# Side-chain changes in a nanobody against PleD

This site on the response regulator PleD from Planctomycetia poses a mixed chemical problem. Acidic side chains and exposed backbone lie beside prolines, alanines and a phenylalanine, so a binder has to cover nonpolar surface while compensating polar groups for the water they lose.

Target sequence: MTKKVLDVGNCNPDHSSLTRLLKQNFEVDVLRAHGMRDTLDLLKSGDVDLVLVNRVMDRDGASGLEIIQKMKSNPELAAVPVMMITNYEDAQQSAIEAGAEPGFGKSALTLQSTLDKLEPFLEE

Starting nanobody: QLQLVESGGGLVQAGGSMRLSCAASRNIDKVQMGWHRQAPGKQRELVAKITPLSIWWADSVKGRFTISRDNTKNTVYLQMNSLKVEDTAVYYCAALELSQRQLYWGQGTQVTVSS

Residues are numbered sequentially along each chain, not by an antibody scheme. All structures and all shifts in binding are computed, and none has been checked by measurement.

In the starting model, the binder's CDR2 lies against the target around E101 and F121, CDR1 reaches A79, and CDR3 extends to D47 and D49. Each design makes one change to the baseline, meaning the best sequence so far.

## 1. T51H

T51H, in CDR2, is predicted to bind more weakly than the starting nanobody, which remains the baseline. Threonine rests against target E101 and hydrogen-bonds to it. Histidine cannot be placed reliably, so its contacts are unknown, but its ring may be too large for a spot that suits a small hydroxyl side chain.

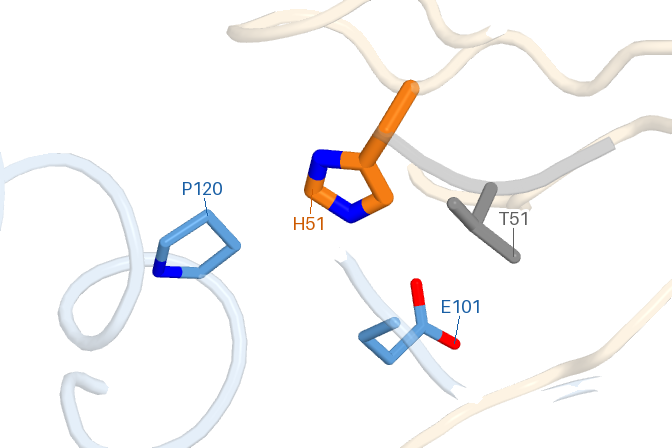
T51H beside target E101 and P120, with the old side chain in gray, the new one in orange and target residues in blue. Each close-up shows one of several predicted models, with close polar atoms joined by dashes; the text counts only contacts that most of the models share.

## 2. L96R

L96R, in CDR3, scores far above the baseline and is carried forward. Leucine contacts only target A79, whereas arginine lies along A79 and V80 and hydrogen-bonds to the V48 backbone. Its long stem and polar tip probably let it serve both kinds of surface. Elsewhere, binder K49 gains contact with target G99, binder P52 meets target F121, and binder R101 bonds to the target's T2 backbone.

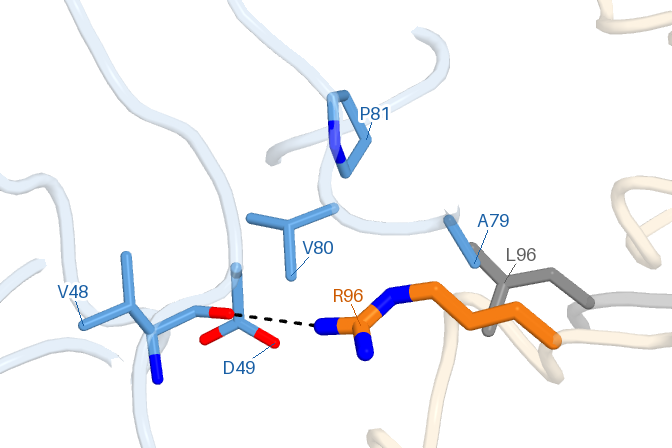
L96R with target V48, D49, A79, V80 and P81.

## 3. R96Y

R96Y is expected to reduce affinity, so arginine stays. Tyrosine still touches target A79 but gives up V80 and the V48 hydrogen bond, suggesting that a rigid ring cannot follow arginine's path. Binder L53 and L98 gain nonpolar contacts, while binder L98 and R101 lose their hydrogen bonds to target K3 and T2, respectively.

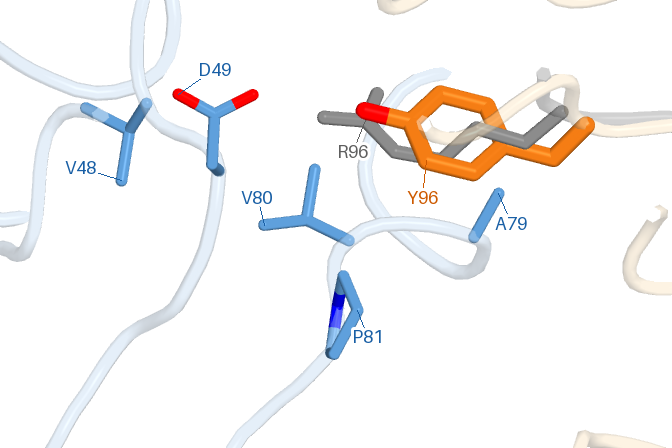
R96Y with target V48, D49, A79, V80 and P81.

## 4. Q32L

Q32L, in CDR1, is predicted to bind more tightly and joins the baseline. Glutamine's hydrogen bond to the target's A79 backbone is exchanged for leucine's contacts with target P81 and F121. Covering these nonpolar rings appears to be worth more than the lost bond. Binder L46 and L53 also pick up target A78 and P120, respectively.

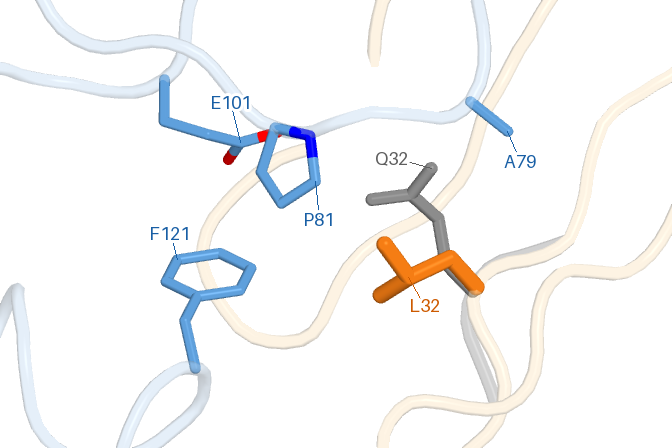
Q32L among target A79, P81, E101 and F121.

## 5. S54Y

The predicted effect of S54Y, in CDR2, is strongly negative, and the change is dropped. Serine hydrogen-bonds to target E101. Tyrosine bonds to the target's A100 backbone instead and spreads over I96, A100, E101 and P102. The wider contact may not repay the lost E101 bond, especially as binder K49 now sits near the like-charged target K72, and binder H36, L46 and L53 lose contacts.

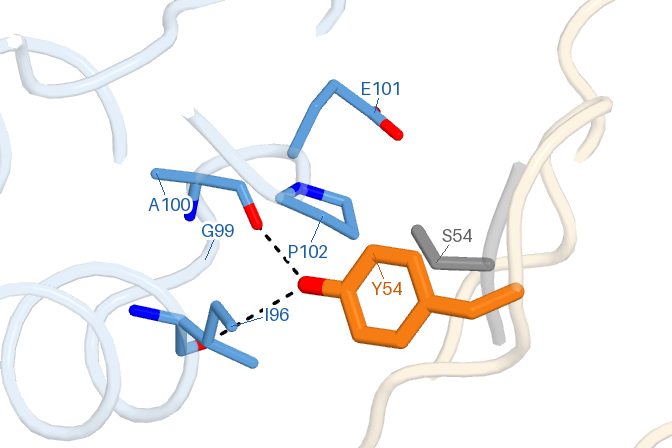
S54Y with target I96 and G99 through P102.

## 6. L103F

L103F, in CDR3, scores far below the baseline, which keeps leucine. The side chain's contact moves from target E76 to A79, and binder W56 gains a contact with target E97. These shifts do not readily explain so large a drop.

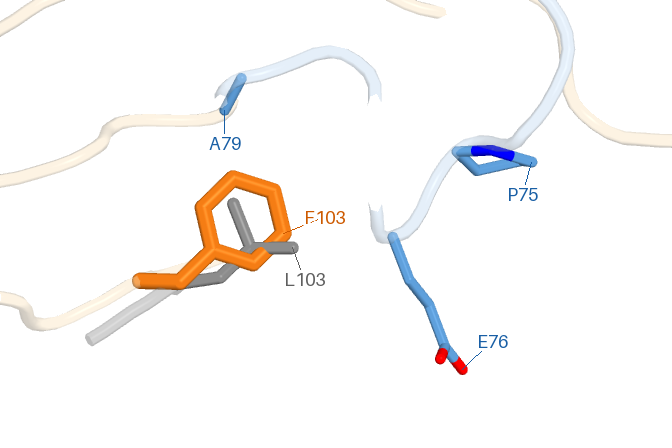
L103F near target P75, E76 and A79.

## 7. W56M

W56M, in CDR2, is predicted to be highly damaging and is set aside. Tryptophan covers target A98 and G99 and donates a hydrogen bond to the E97 backbone. Methionine has no side-chain donor and retains only G99. The binder's framework residues H36, R44 and L46 also lose touch with target P75 and A78, so the indole ring may help set how the whole nanobody sits.

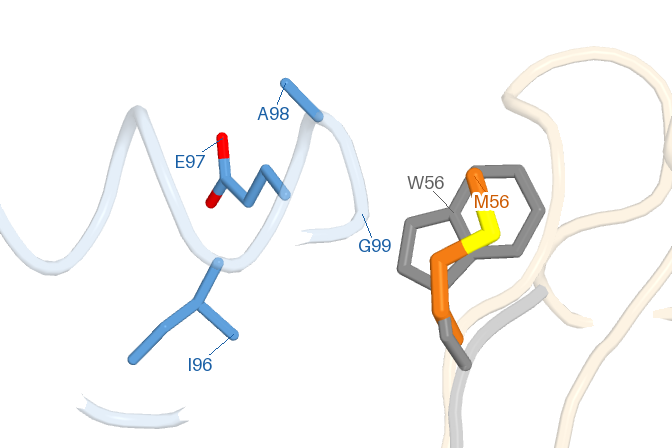
W56M against target I96, E97, A98 and G99.

## 8. R96M

With R96M, the nanobody is predicted to bind much more weakly, and the baseline stands. Methionine contacts target A79 but neither reaches V80 nor bonds to V48. Binder H36 and R44 lose target P75, and binder R101 loses target M1. A flexible chain without arginine's polar tip seems insufficient.

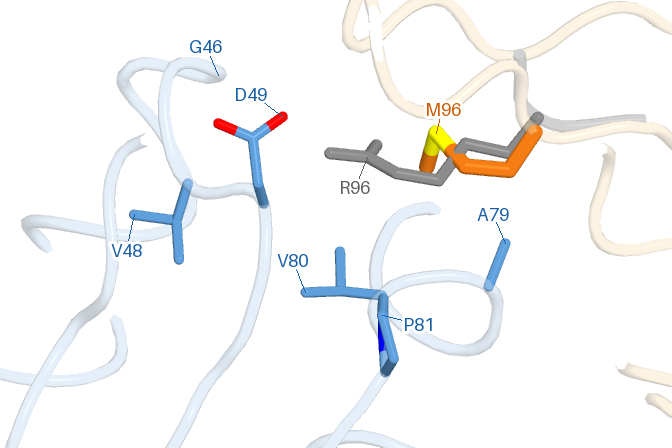
R96M with target G46, V48, D49 and A79 through P81.

## 9. P52W

P52W, in CDR2, is expected to reduce affinity sharply, so proline is retained. Both residues contact target P120 and F121, meaning that the larger ring finds no new partner. Meanwhile, binder L46, L53 and R101 lose their contacts with target A78, P120 and M1, respectively. The added bulk may displace the binder, or the loop may depend on proline's rigidity.

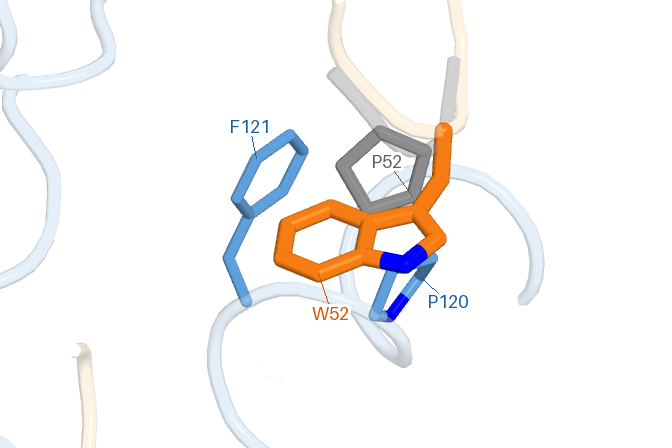
P52W beside target P120 and F121.

## 10. R101Y

R101Y, in CDR3, scores far below the baseline and is not kept. Arginine forms a salt bridge with target D49, bonds to the T2 and D47 backbones, and also lies against M1 and K4. Tyrosine still touches target D47 and D49 and hydrogen-bonds to the latter, but the other interactions disappear, as does the contact between binder L32 and target F121. Removing a positive charge from this acidic patch is a likely part of the cost.

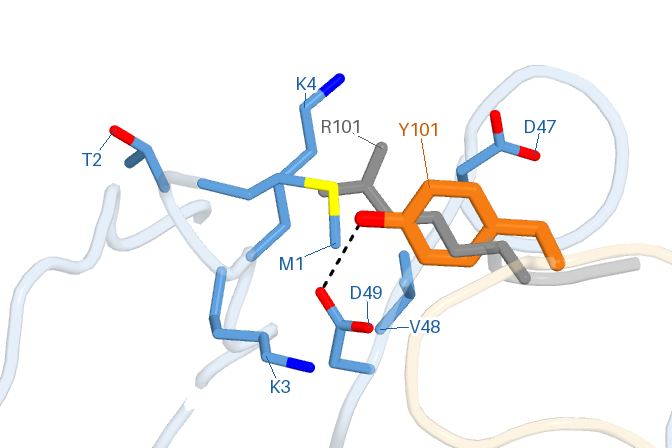
R101Y with target M1 through K4 and D47 through D49.

## 11. W56I

W56I has a strongly negative predicted effect, leaving the baseline as it is. The model gives no trustworthy placement for isoleucine. Its short, branched side chain cannot supply tryptophan's hydrogen bond to the target's E97 backbone, and it would probably cover A98 and G99 less well.

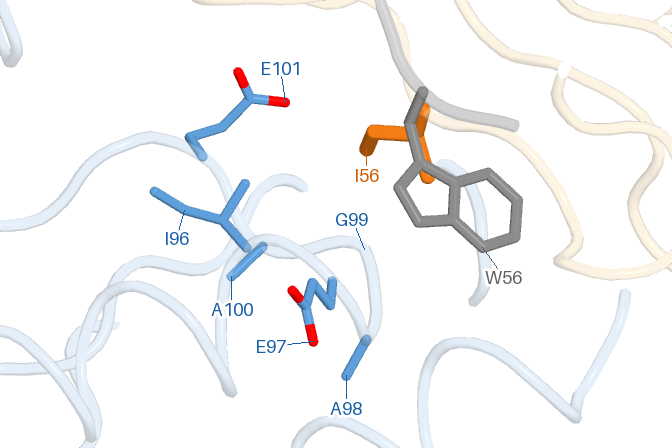
W56I laid onto the earlier design's pose, with target I96 through E101.

## 12. Q100T

Q100T, in CDR3, is predicted to be advantageous and enters the baseline alongside L96R and Q32L. Glutamine and threonine both merely graze target M1, so the contacts do not explain the gain.

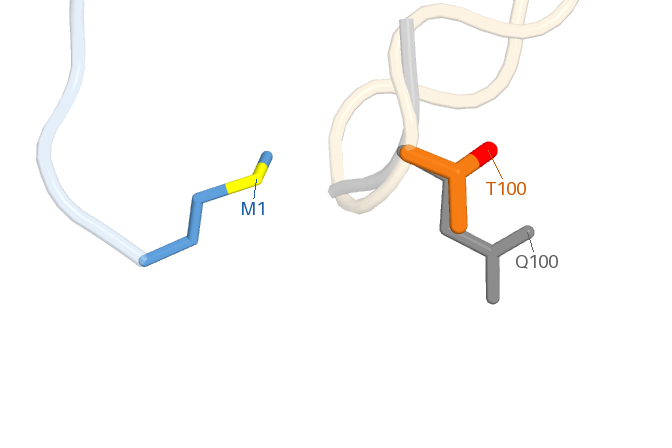
Q100T near target M1.

## 13. S54R

S54R is predicted to bind far more weakly, and serine stays. Arginine bonds to the target's I96 and A100 backbones and touches I96, E101 and P102, yet it forms neither a hydrogen bond nor a salt bridge with E101. Binder K49 again approaches target K72. As with tyrosine, a large residue seems to trade one well-placed bond for less useful contacts.

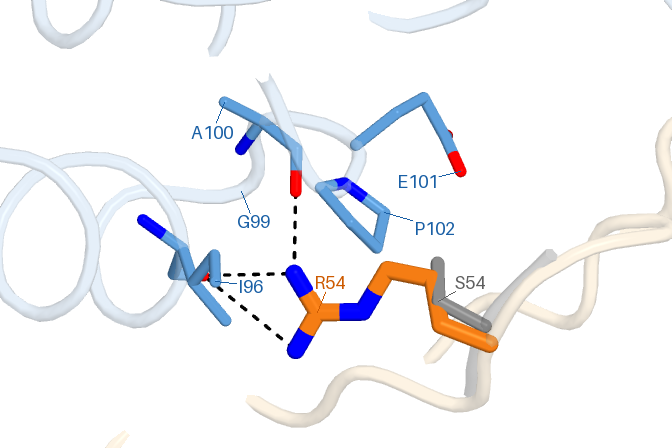
S54R with target I96 and G99 through P102.

## 14. L53D

L53D, in CDR2, scores below the baseline and is discarded. Leucine nestles against target P102, K117 and F121, while aspartate only brushes D116 and P120. The probable cost is lost nonpolar contact, perhaps compounded by placing a negative charge near target D116.

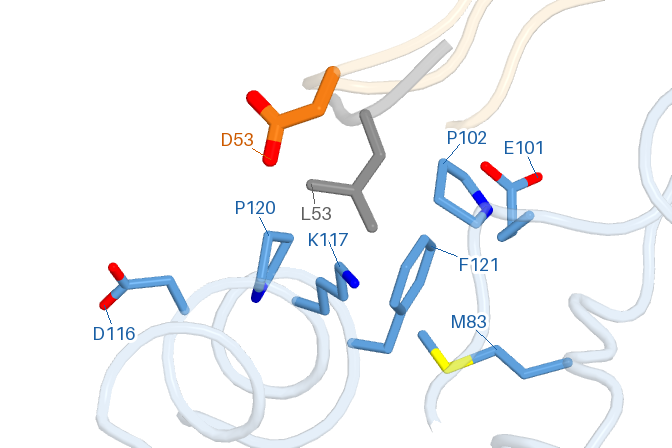
L53D with target residues including P102, D116, K117, P120 and F121.

## 15. R96N

R96N is predicted to be very damaging, so the baseline holds. Asparagine touches target A79 and bonds to its backbone, but V48 and V80 are lost. Binder L98 gains contact with target F121 as binder P52 loses it. A nearby hydrogen bond apparently cannot substitute for arginine's reach and charge.

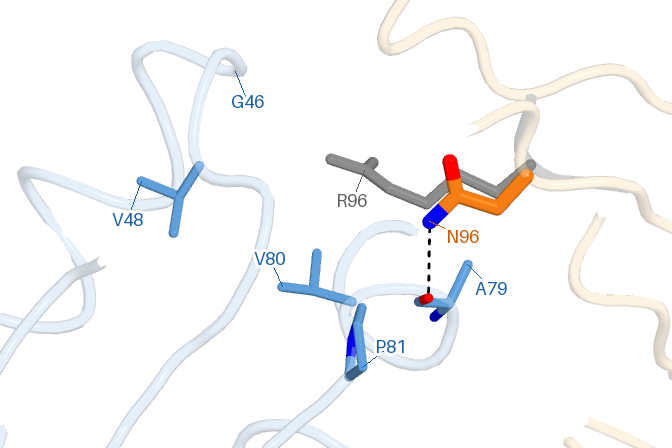
R96N with target G46, V48 and A79 through P81.

## 16. W56K

W56K is expected to reduce affinity greatly and is not adopted. In the current baseline, tryptophan bonds to the backbones of target I96 and E97 while covering A98 and G99. Lysine's position is too uncertain to assign contacts. It can donate hydrogen bonds, so the result suggests that the broad, rigid ring matters too.

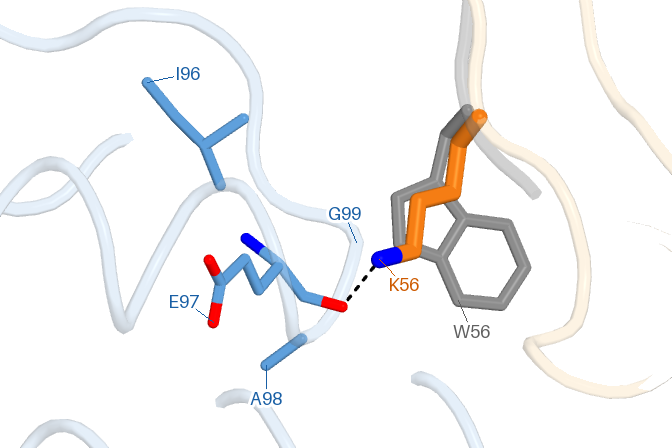
W56K with target I96, E97, A98 and G99.

## The resulting nanobody

The best sequence is design 12, which combines Q32L, L96R and Q100T and is predicted to bind far more tightly than the start.

Final sequence: QLQLVESGGGLVQAGGSMRLSCAASRNIDKVLMGWHRQAPGKQRELVAKITPLSIWWADSVKGRFTISRDNTKNTVYLQMNSLKVEDTAVYYCAARELSTRQLYWGQGTQVTVSS

Its interface is modelled with confidence and extends beyond the CDRs: framework residues H36, R44 and W105 gather around target P75, and framework L46 meets target A78.

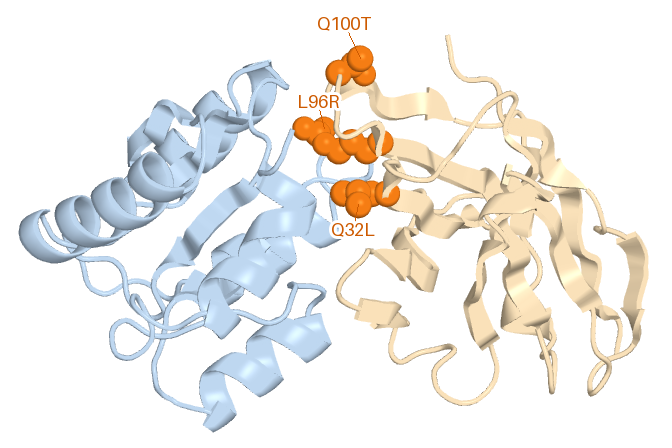
The final complex, with the target in pale blue, the binder in pale orange and side chains that differ from the start as orange spheres.

## What this target wants from a binder

The predictions favor arginine at binder positions 96 and 101. R96 spans target A79 and V80 to reach the V48 backbone, which leucine, tyrosine, methionine and asparagine all fail to do. R101 pairs with target D49 and bonds to nearby backbone. Between them, threonine is preferred to glutamine at position 100, for reasons that remain unclear.

Around target F121 and the neighboring prolines, the models favor moderately sized nonpolar residues: leucine at binder positions 32 and 53, and proline at 52. Target E101 is served by the small hydroxyl side chains of binder T51 and S54, plus a salt bridge from binder K49, which is never varied. At binder position 56, tryptophan offers both a flat face and a donor for the target's backbone.

The predictions argue against extra bulk at binder positions 51, 52, 54 and 103, against aspartate at 53, and against giving up W56 or either arginine. A longer list of contacts is a poor guide here, since the favored side chain is generally the one whose size and chemistry fit its own patch while leaving the rest of the interface intact.